# Design review: a minibinder against a muconolactone isomerase domain

Target, a muconolactone isomerase domain-containing protein from Actinomycetota: MNPFMVVATFKPGTHMPDVFAVVPEEQERVRQLQAEGRVNTVYLATAARQTVFLESFGNDIDDVLAMVNTLPMAKWWDIDVFPLNPPA

Starting design, a 94-residue minibinder: SSDLEQLYEMFRRLSHEDQEGILRFFIRFFEIVRATGGKVGFGELLHRLEEEYLPDASPEVKELLHFMLFDFDYLSEAQQRAFIRELARIVREN

Backbone model:
């Protein structure tokens, strides 16, 4: 599988109490994806940019995007998927 | 350099009243989540505790609280305890 960085930004006007209501389900799905080797590290930049970064793995951009859309919070995100180059 | 350090900096800039309210919010939130084993309606709990401890806080302060709480929930229990202790230390120094 190939590496990608997923950049998930909360849409303007998101009702955060609704987001917070699904945090347990979100964490459980993230743990499942980590156990499957589809997600590695999750980075939070929520204080400055309302953004979550997910180190992700898949066959192509569409595969990774489909995986990210299984997360309970995905409906509140603008999602960008960036292919990563192997380090030299 | 971490997201937590940015949150601490933003927290330091708040009034003492807002700092005290946020600190009491996190202490109570942590107690309830532990007591119920995490089996709570998080959105409903957020609303109730926000009304109890921060009823007059500005929308900006409430937004900061919401992002602090989101990041807080990604922490381990040990890190959550350390986070609350750091907030308490900041409140005492203000």

The target site combined a largely hydrophobic helical stretch, from Met16 to Gln27, with a strand and loop running from Leu44 to Val52. Binder helix 4 spanned these regions, while helix 3 met the helical stretch and helix 1 lay against the target loop at Thr46 and Ala47. All structures and binding outcomes here were computed, and none was measured. Each mutant was built on the current lead, initially the starting design, and compared with it.

## 1. L7P+F29I

Binder Leu7, in helix 1, touched target Ala47, and Phe29, in helix 2, touched target Phe20. The mutations left a weaker predicted binder and were dropped. No reliable pose emerged. Proline may have disrupted helix 1, but its effect could not be separated from that of losing the aromatic ring.

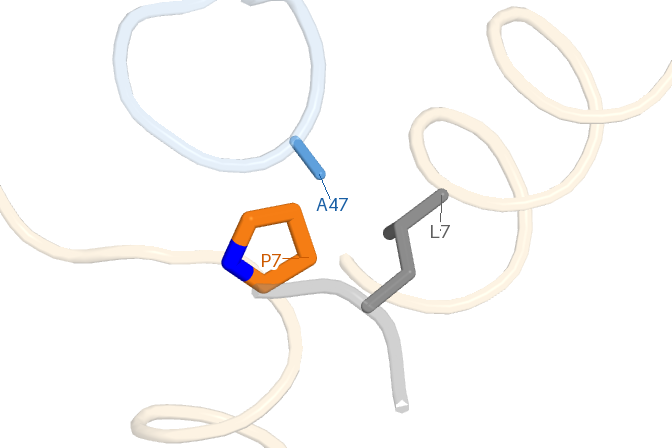
L7P beside target Ala47, with the old side chain in gray, the new one in orange and the target in blue. The close-ups each come from a single predicted structure, whose polar contacts are dashed; a bond that most other predictions lack is treated as absent in the text.

## 2. L7Y+H47E

Leu7 rested on target Ala47, and binder His47, in helix 3, on target Pro17. Predicted affinity far exceeded that of the starting design, and this mutant became the current lead. Tyr7 kept the packing and added hydrogen bonds to target Thr46 and the Ala47 backbone, while binder Glu47 stayed on Pro17. Those bonds plausibly anchored the loop, although neither mutation was tested alone.

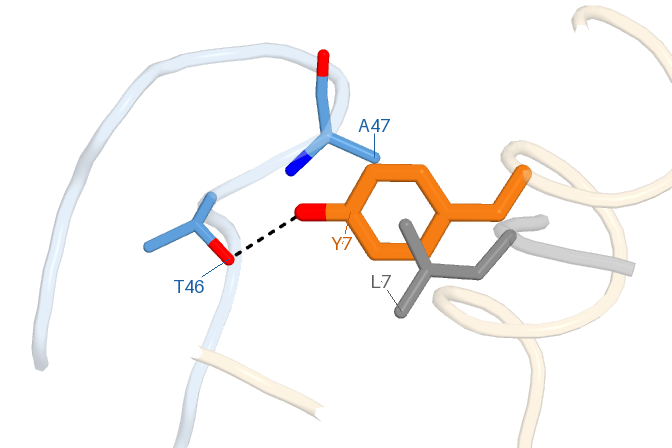
L7Y with target Thr46 and Ala47.

## 3. F67W

Phe67, in helix 4, sat among target Phe10, Met16, Thr46 and Gln50. Computed affinity went up with F67W, which was carried forward. Trp67 met the same residues, and binder Phe70 gained contact with target Val19 and Leu44. The larger ring probably filled this partly hydrophobic hollow more completely.

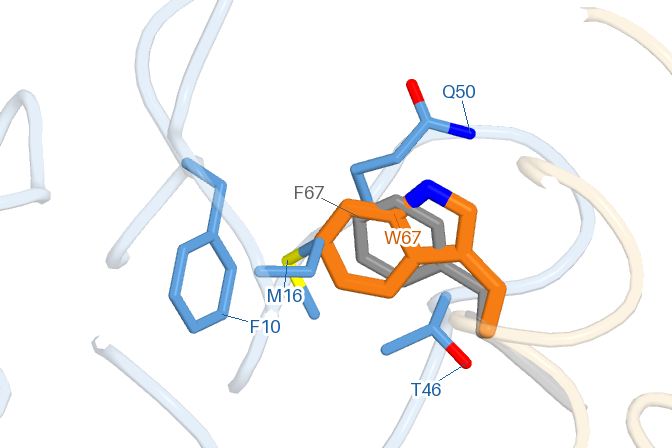
F67W among target Phe10, Met16, Thr46 and Gln50.

## 4. W67S

Trp67 contacted target Phe10, Met16, Thr46 and Gln50. Against the current lead, W67S was predicted to bind worse and was set aside. Serine hydrogen-bonded to Gln50 and the Thr46 backbone but no longer reached Phe10 or Met16. The new polar bonds apparently could not repay the lost hydrophobic burial.

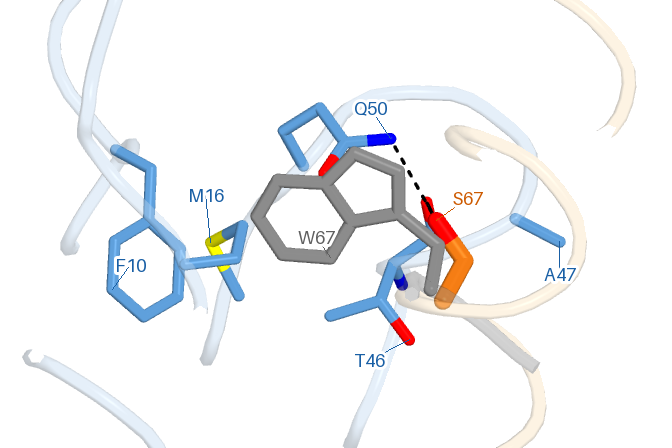
W67S with target Phe10, Met16, Thr46, Ala47 and Gln50.

## 5. L69R+D73E

In helix 4, Leu69 lay against target Phe20, and Asp73 made a backbone hydrogen bond to target Gln27. This variant was modelled as a far weaker binder than the current lead and was discarded. It could not be placed on the target with confidence. A charge beside Phe20 may have been costly, though D73E could also have contributed.

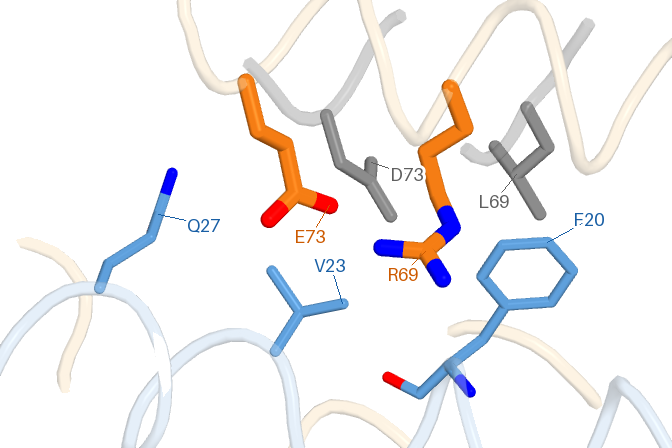
L69R+D73E with target Phe20, Val23 and Gln27.

## 6. L69Q

Here Leu69, which touched target Phe20, was changed alone. With L69Q introduced, the predicted complex was far weaker, so leucine stayed. Gln69 still reached Phe20, but binder Leu46 lost contact with target Pro17. A polar amide was probably a poor substitute for hydrocarbon against that ring, consistent with the arginine mutant.

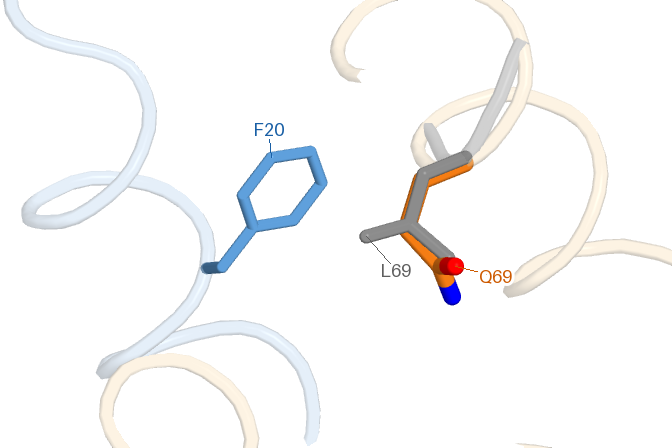
L69Q beside target Phe20.

## 7. Y74Q

Tyr74, in helix 4, leaned on target Gln27 and Leu44. Y74Q left the design a much weaker binder in the prediction and was not kept. Gln74 touched only Leu44, and binder Asp73 traded its backbone hydrogen bond to Gln27 for a side-chain one. Glutamine likely lacked the broad surface needed to bridge the target's helix and strand.

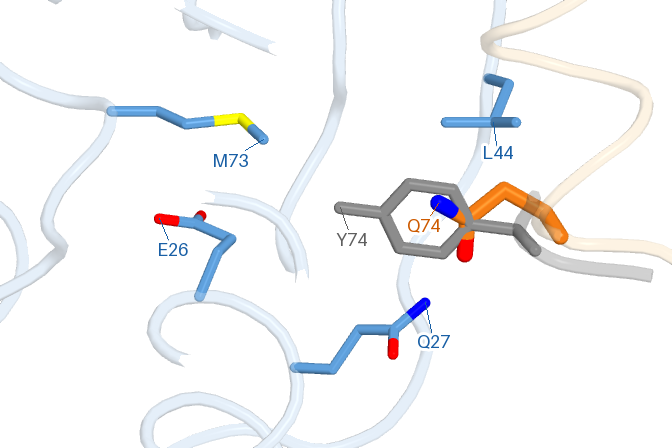
Y74Q with target Glu26, Gln27, Leu44 and Met73.

## 8. Y74F

This mutation removed only the hydroxyl from Tyr74, the neighbour of target Gln27 and Leu44. Predicted affinity roughly equalled that of the current lead, which was retained. Phe74 preserved those contacts and also reached target Glu26. Together with Y74Q, this suggested that the ring mattered and the hydroxyl was dispensable.

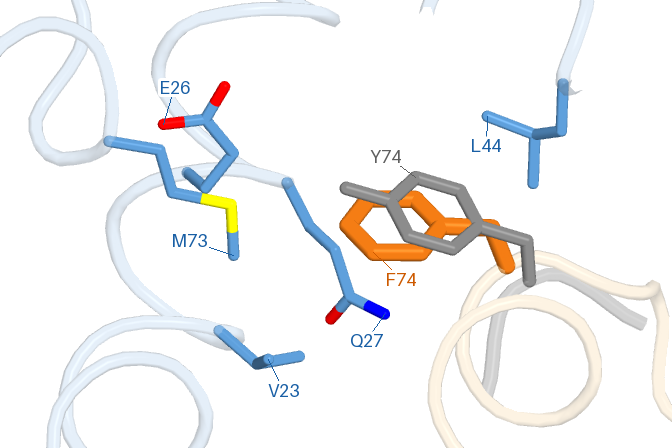
Y74F with target Val23, Glu26, Gln27, Leu44 and Met73.

## 9. W67L+D71F

Trp67 occupied the hollow by target Phe10 and Met16, while Asp71, a helical turn away, touched target Leu44 and hydrogen-bonded to Thr46. Computed affinity fell sharply, and the pair was rejected. Leu67 reached only target Gln50, and Phe71 kept Leu44 but lost the hydrogen bond. Reduced packing, the missing bond or both could account for the fall.

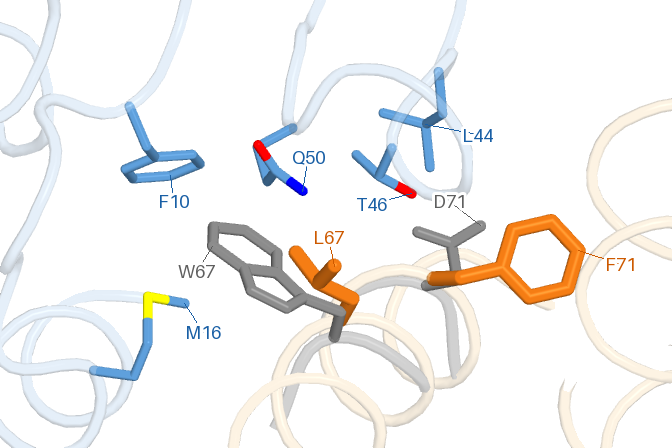
W67L+D71F with target Phe10, Met16, Leu44, Thr46 and Gln50.

## 10. D73H

Binder Asp73 engaged the target only through a backbone hydrogen bond to Gln27. Compared with the current lead, D73H was predicted to bind better, and it took over as lead. His73 kept that bond and added packing against target Phe20 and Val23. An imidazole ring probably suited this hydrophobic patch better than a carboxylate.

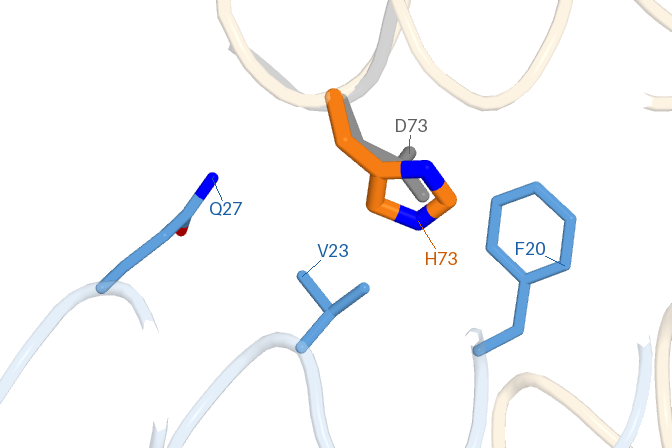
D73H with target Phe20, Val23 and Gln27.

## 11. Y7L+F42V

Tyr7 hydrogen-bonded to target Thr46 and Ala47, and Phe42, in helix 3, covered target Phe20, Val23 and Pro24. The variant was a far weaker predicted binder than the current lead and was dropped. Leu7 touched Ala47 without hydrogen bonding, and Val42 reached only Phe20. Separate parts of the interface seemed to loosen, with each mutation's share unresolved.

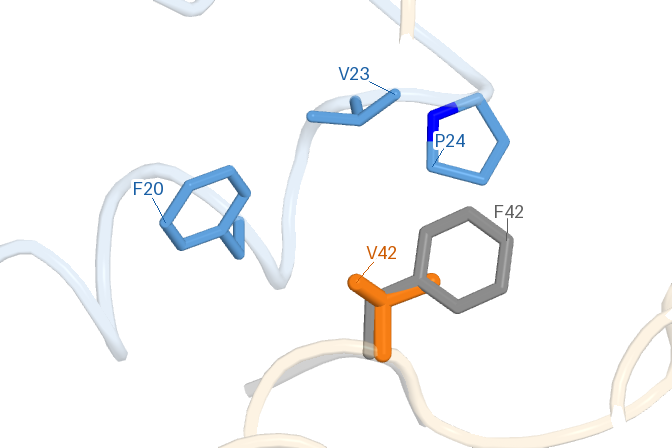
F42V with target Phe20, Val23 and Pro24.

## 12. Y74F

In the current lead, now carrying His73, Tyr74 touched only target Leu44. When Y74F was introduced, the modelled complex was about as tight, and tyrosine stayed. Phe74 contacted target Gln27 as well as Leu44. Again the hydroxyl appeared to contribute little.

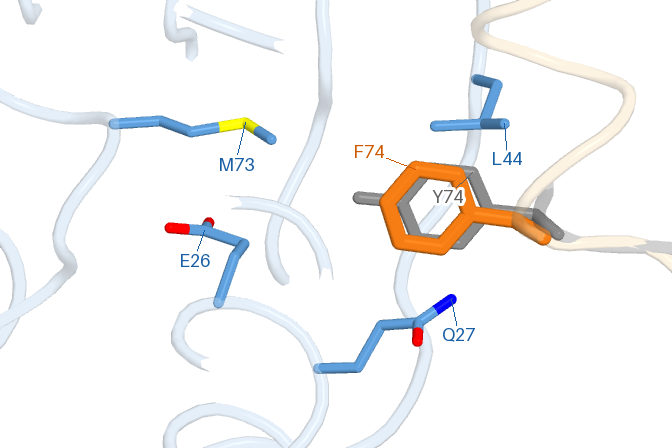
Y74F with target Glu26, Gln27, Leu44 and Met73.

## 13. E47Q

Binder Glu47 rested against target Pro17. E47Q left an about equally good predicted binder and was not adopted. Gln47 made the same contact, suggesting that the negative charge was unimportant there.

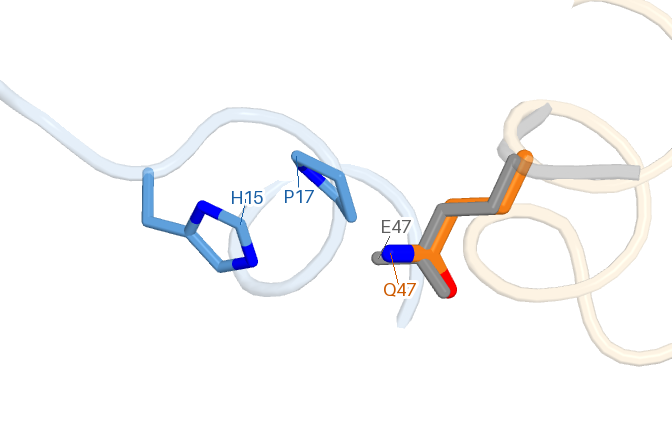
E47Q near target His15 and Pro17.

## 14. Y7R+F42L

Tyr7 bonded to the target loop at Thr46 and Ala47, and Phe42 lay over target Phe20, Val23 and Pro24. The mutant's predicted affinity trailed that of the current lead, which stood. Arg7 hydrogen-bonded to Thr46 but not to the Ala47 backbone, while Leu42 kept phenylalanine's partners. Rigid aromatic side chains may have fitted better at either position or both.

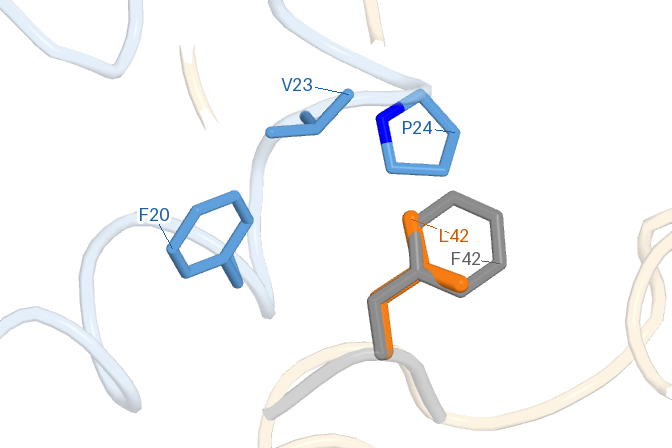
F42L with target Phe20, Val23 and Pro24.

## 15. Q6L

Gln6, in helix 1, touched target Ala47. Computed affinity stayed essentially flat with Q6L, so glutamine remained. Leu6 reached target Ala48 as well, and binder Met10 regained contact with Ala47. These small alanine surfaces perhaps offered too little extra burial to matter.

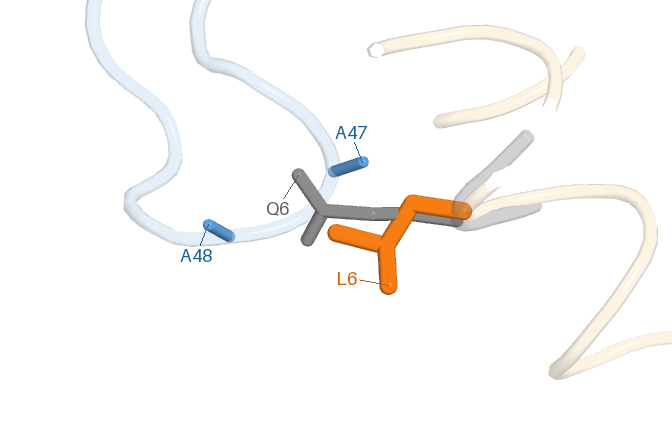
Q6L beside target Ala47 and Ala48.

## 16. E47L

This mutation put a hydrophobic side chain in place of binder Glu47, which touched target Pro17. Predicted binding was about equivalent to that of the current lead, which was kept. Leu47 also rested on Pro17, so the position seemed largely indifferent to polarity.

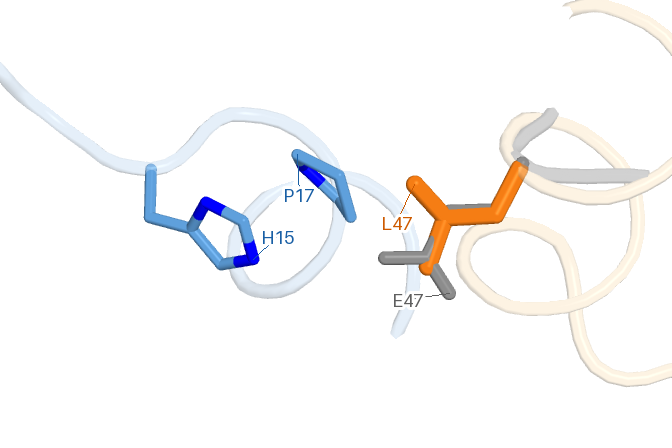
E47L near target His15 and Pro17.

## 17. D3S+F70V

Asp3, in helix 1, touched target Ala45 and hydrogen-bonded to the backbone of Thr46 and Ala47. Phe70, in helix 4, nestled among target Phe10, Val19, Phe20, Thr46, Val52 and Met73. This variant was predicted to be a much weaker binder and was discarded. Ser3 only grazed the target, and Val70 retained just Phe20. Emptying the pocket was a likely cost, though the lost loop bonds may also have mattered.

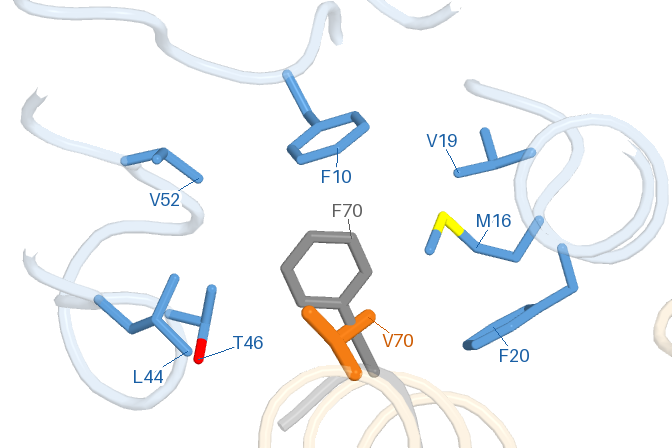
F70V with target Phe10, Met16, Val19, Phe20, Leu44, Thr46 and Val52.

## 18. D3H+Y7L

Binder Asp3 and Tyr7 each hydrogen-bonded to target Thr46 and Ala47. With these mutations introduced, the modelled complex was far weaker, and the current lead stood. His3 lay against target Leu44, Ala45 and Ala47, and Leu7 against Ala47, but neither formed hydrogen bonds. Packing alone apparently could not replace the polar grip on this loop.

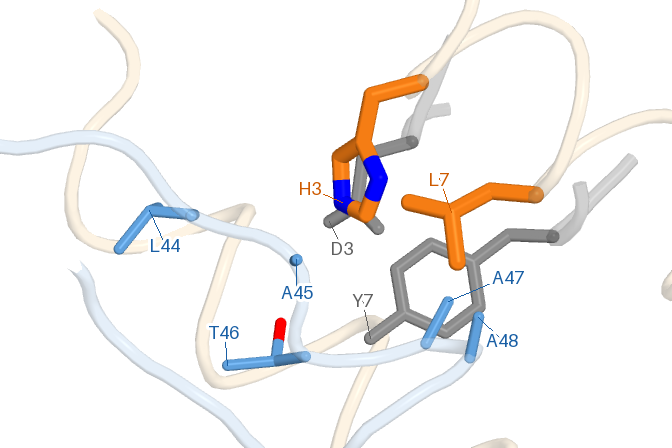
D3H+Y7L with target Leu44, Ala45, Thr46, Ala47 and Ala48.

## The best design and what the target wants

The best design was mutant 10, carrying L7Y+H47E+F67W+D73H: SSDLEQYYEMFRRLSHEDQEGILRFFIRFFEIVRATGGKVGFGELLERLEEEYLPDASPEVKELLHWMLFDFHYLSEAQQRAFIRELARIVREN

It was predicted to bind far better than the starting design, and its interface was modelled with confidence.

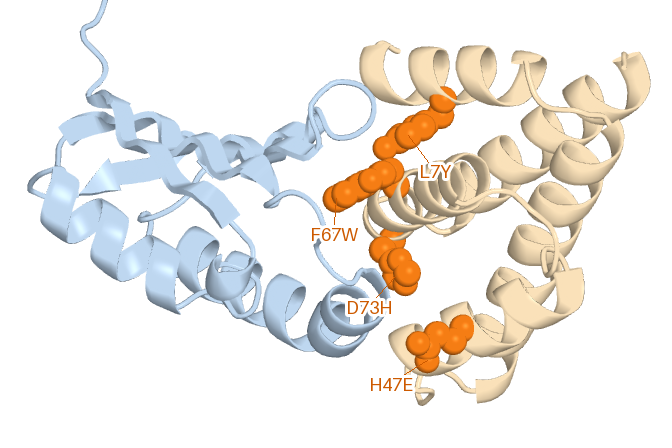
The final complex, with the target in pale blue, the binder in pale orange and side chains that differ from the start as orange spheres.

The predictions favored a bulky, largely hydrophobic face on binder helix 4. Single mutations supported tryptophan at 67 against target Phe10 and Met16, leucine at 69 against Phe20, histidine at 73 against Phe20 and Val23, and tyrosine or phenylalanine at 74 against Leu44.

Paired mutations gave less certain support for binder Phe70 in the hydrophobic pocket, Phe42 over the target helix, and Asp3, Tyr7 and Asp71 as hydrogen-bonding partners for the target loop. Binder positions 6 and 47 tolerated the substitutions tried singly.

The predictions disfavored small or polar replacements for the hydrophobic residues of helix 4, giving up the hydrogen bonds to the loop for packing alone, and, tentatively, proline within helix 1.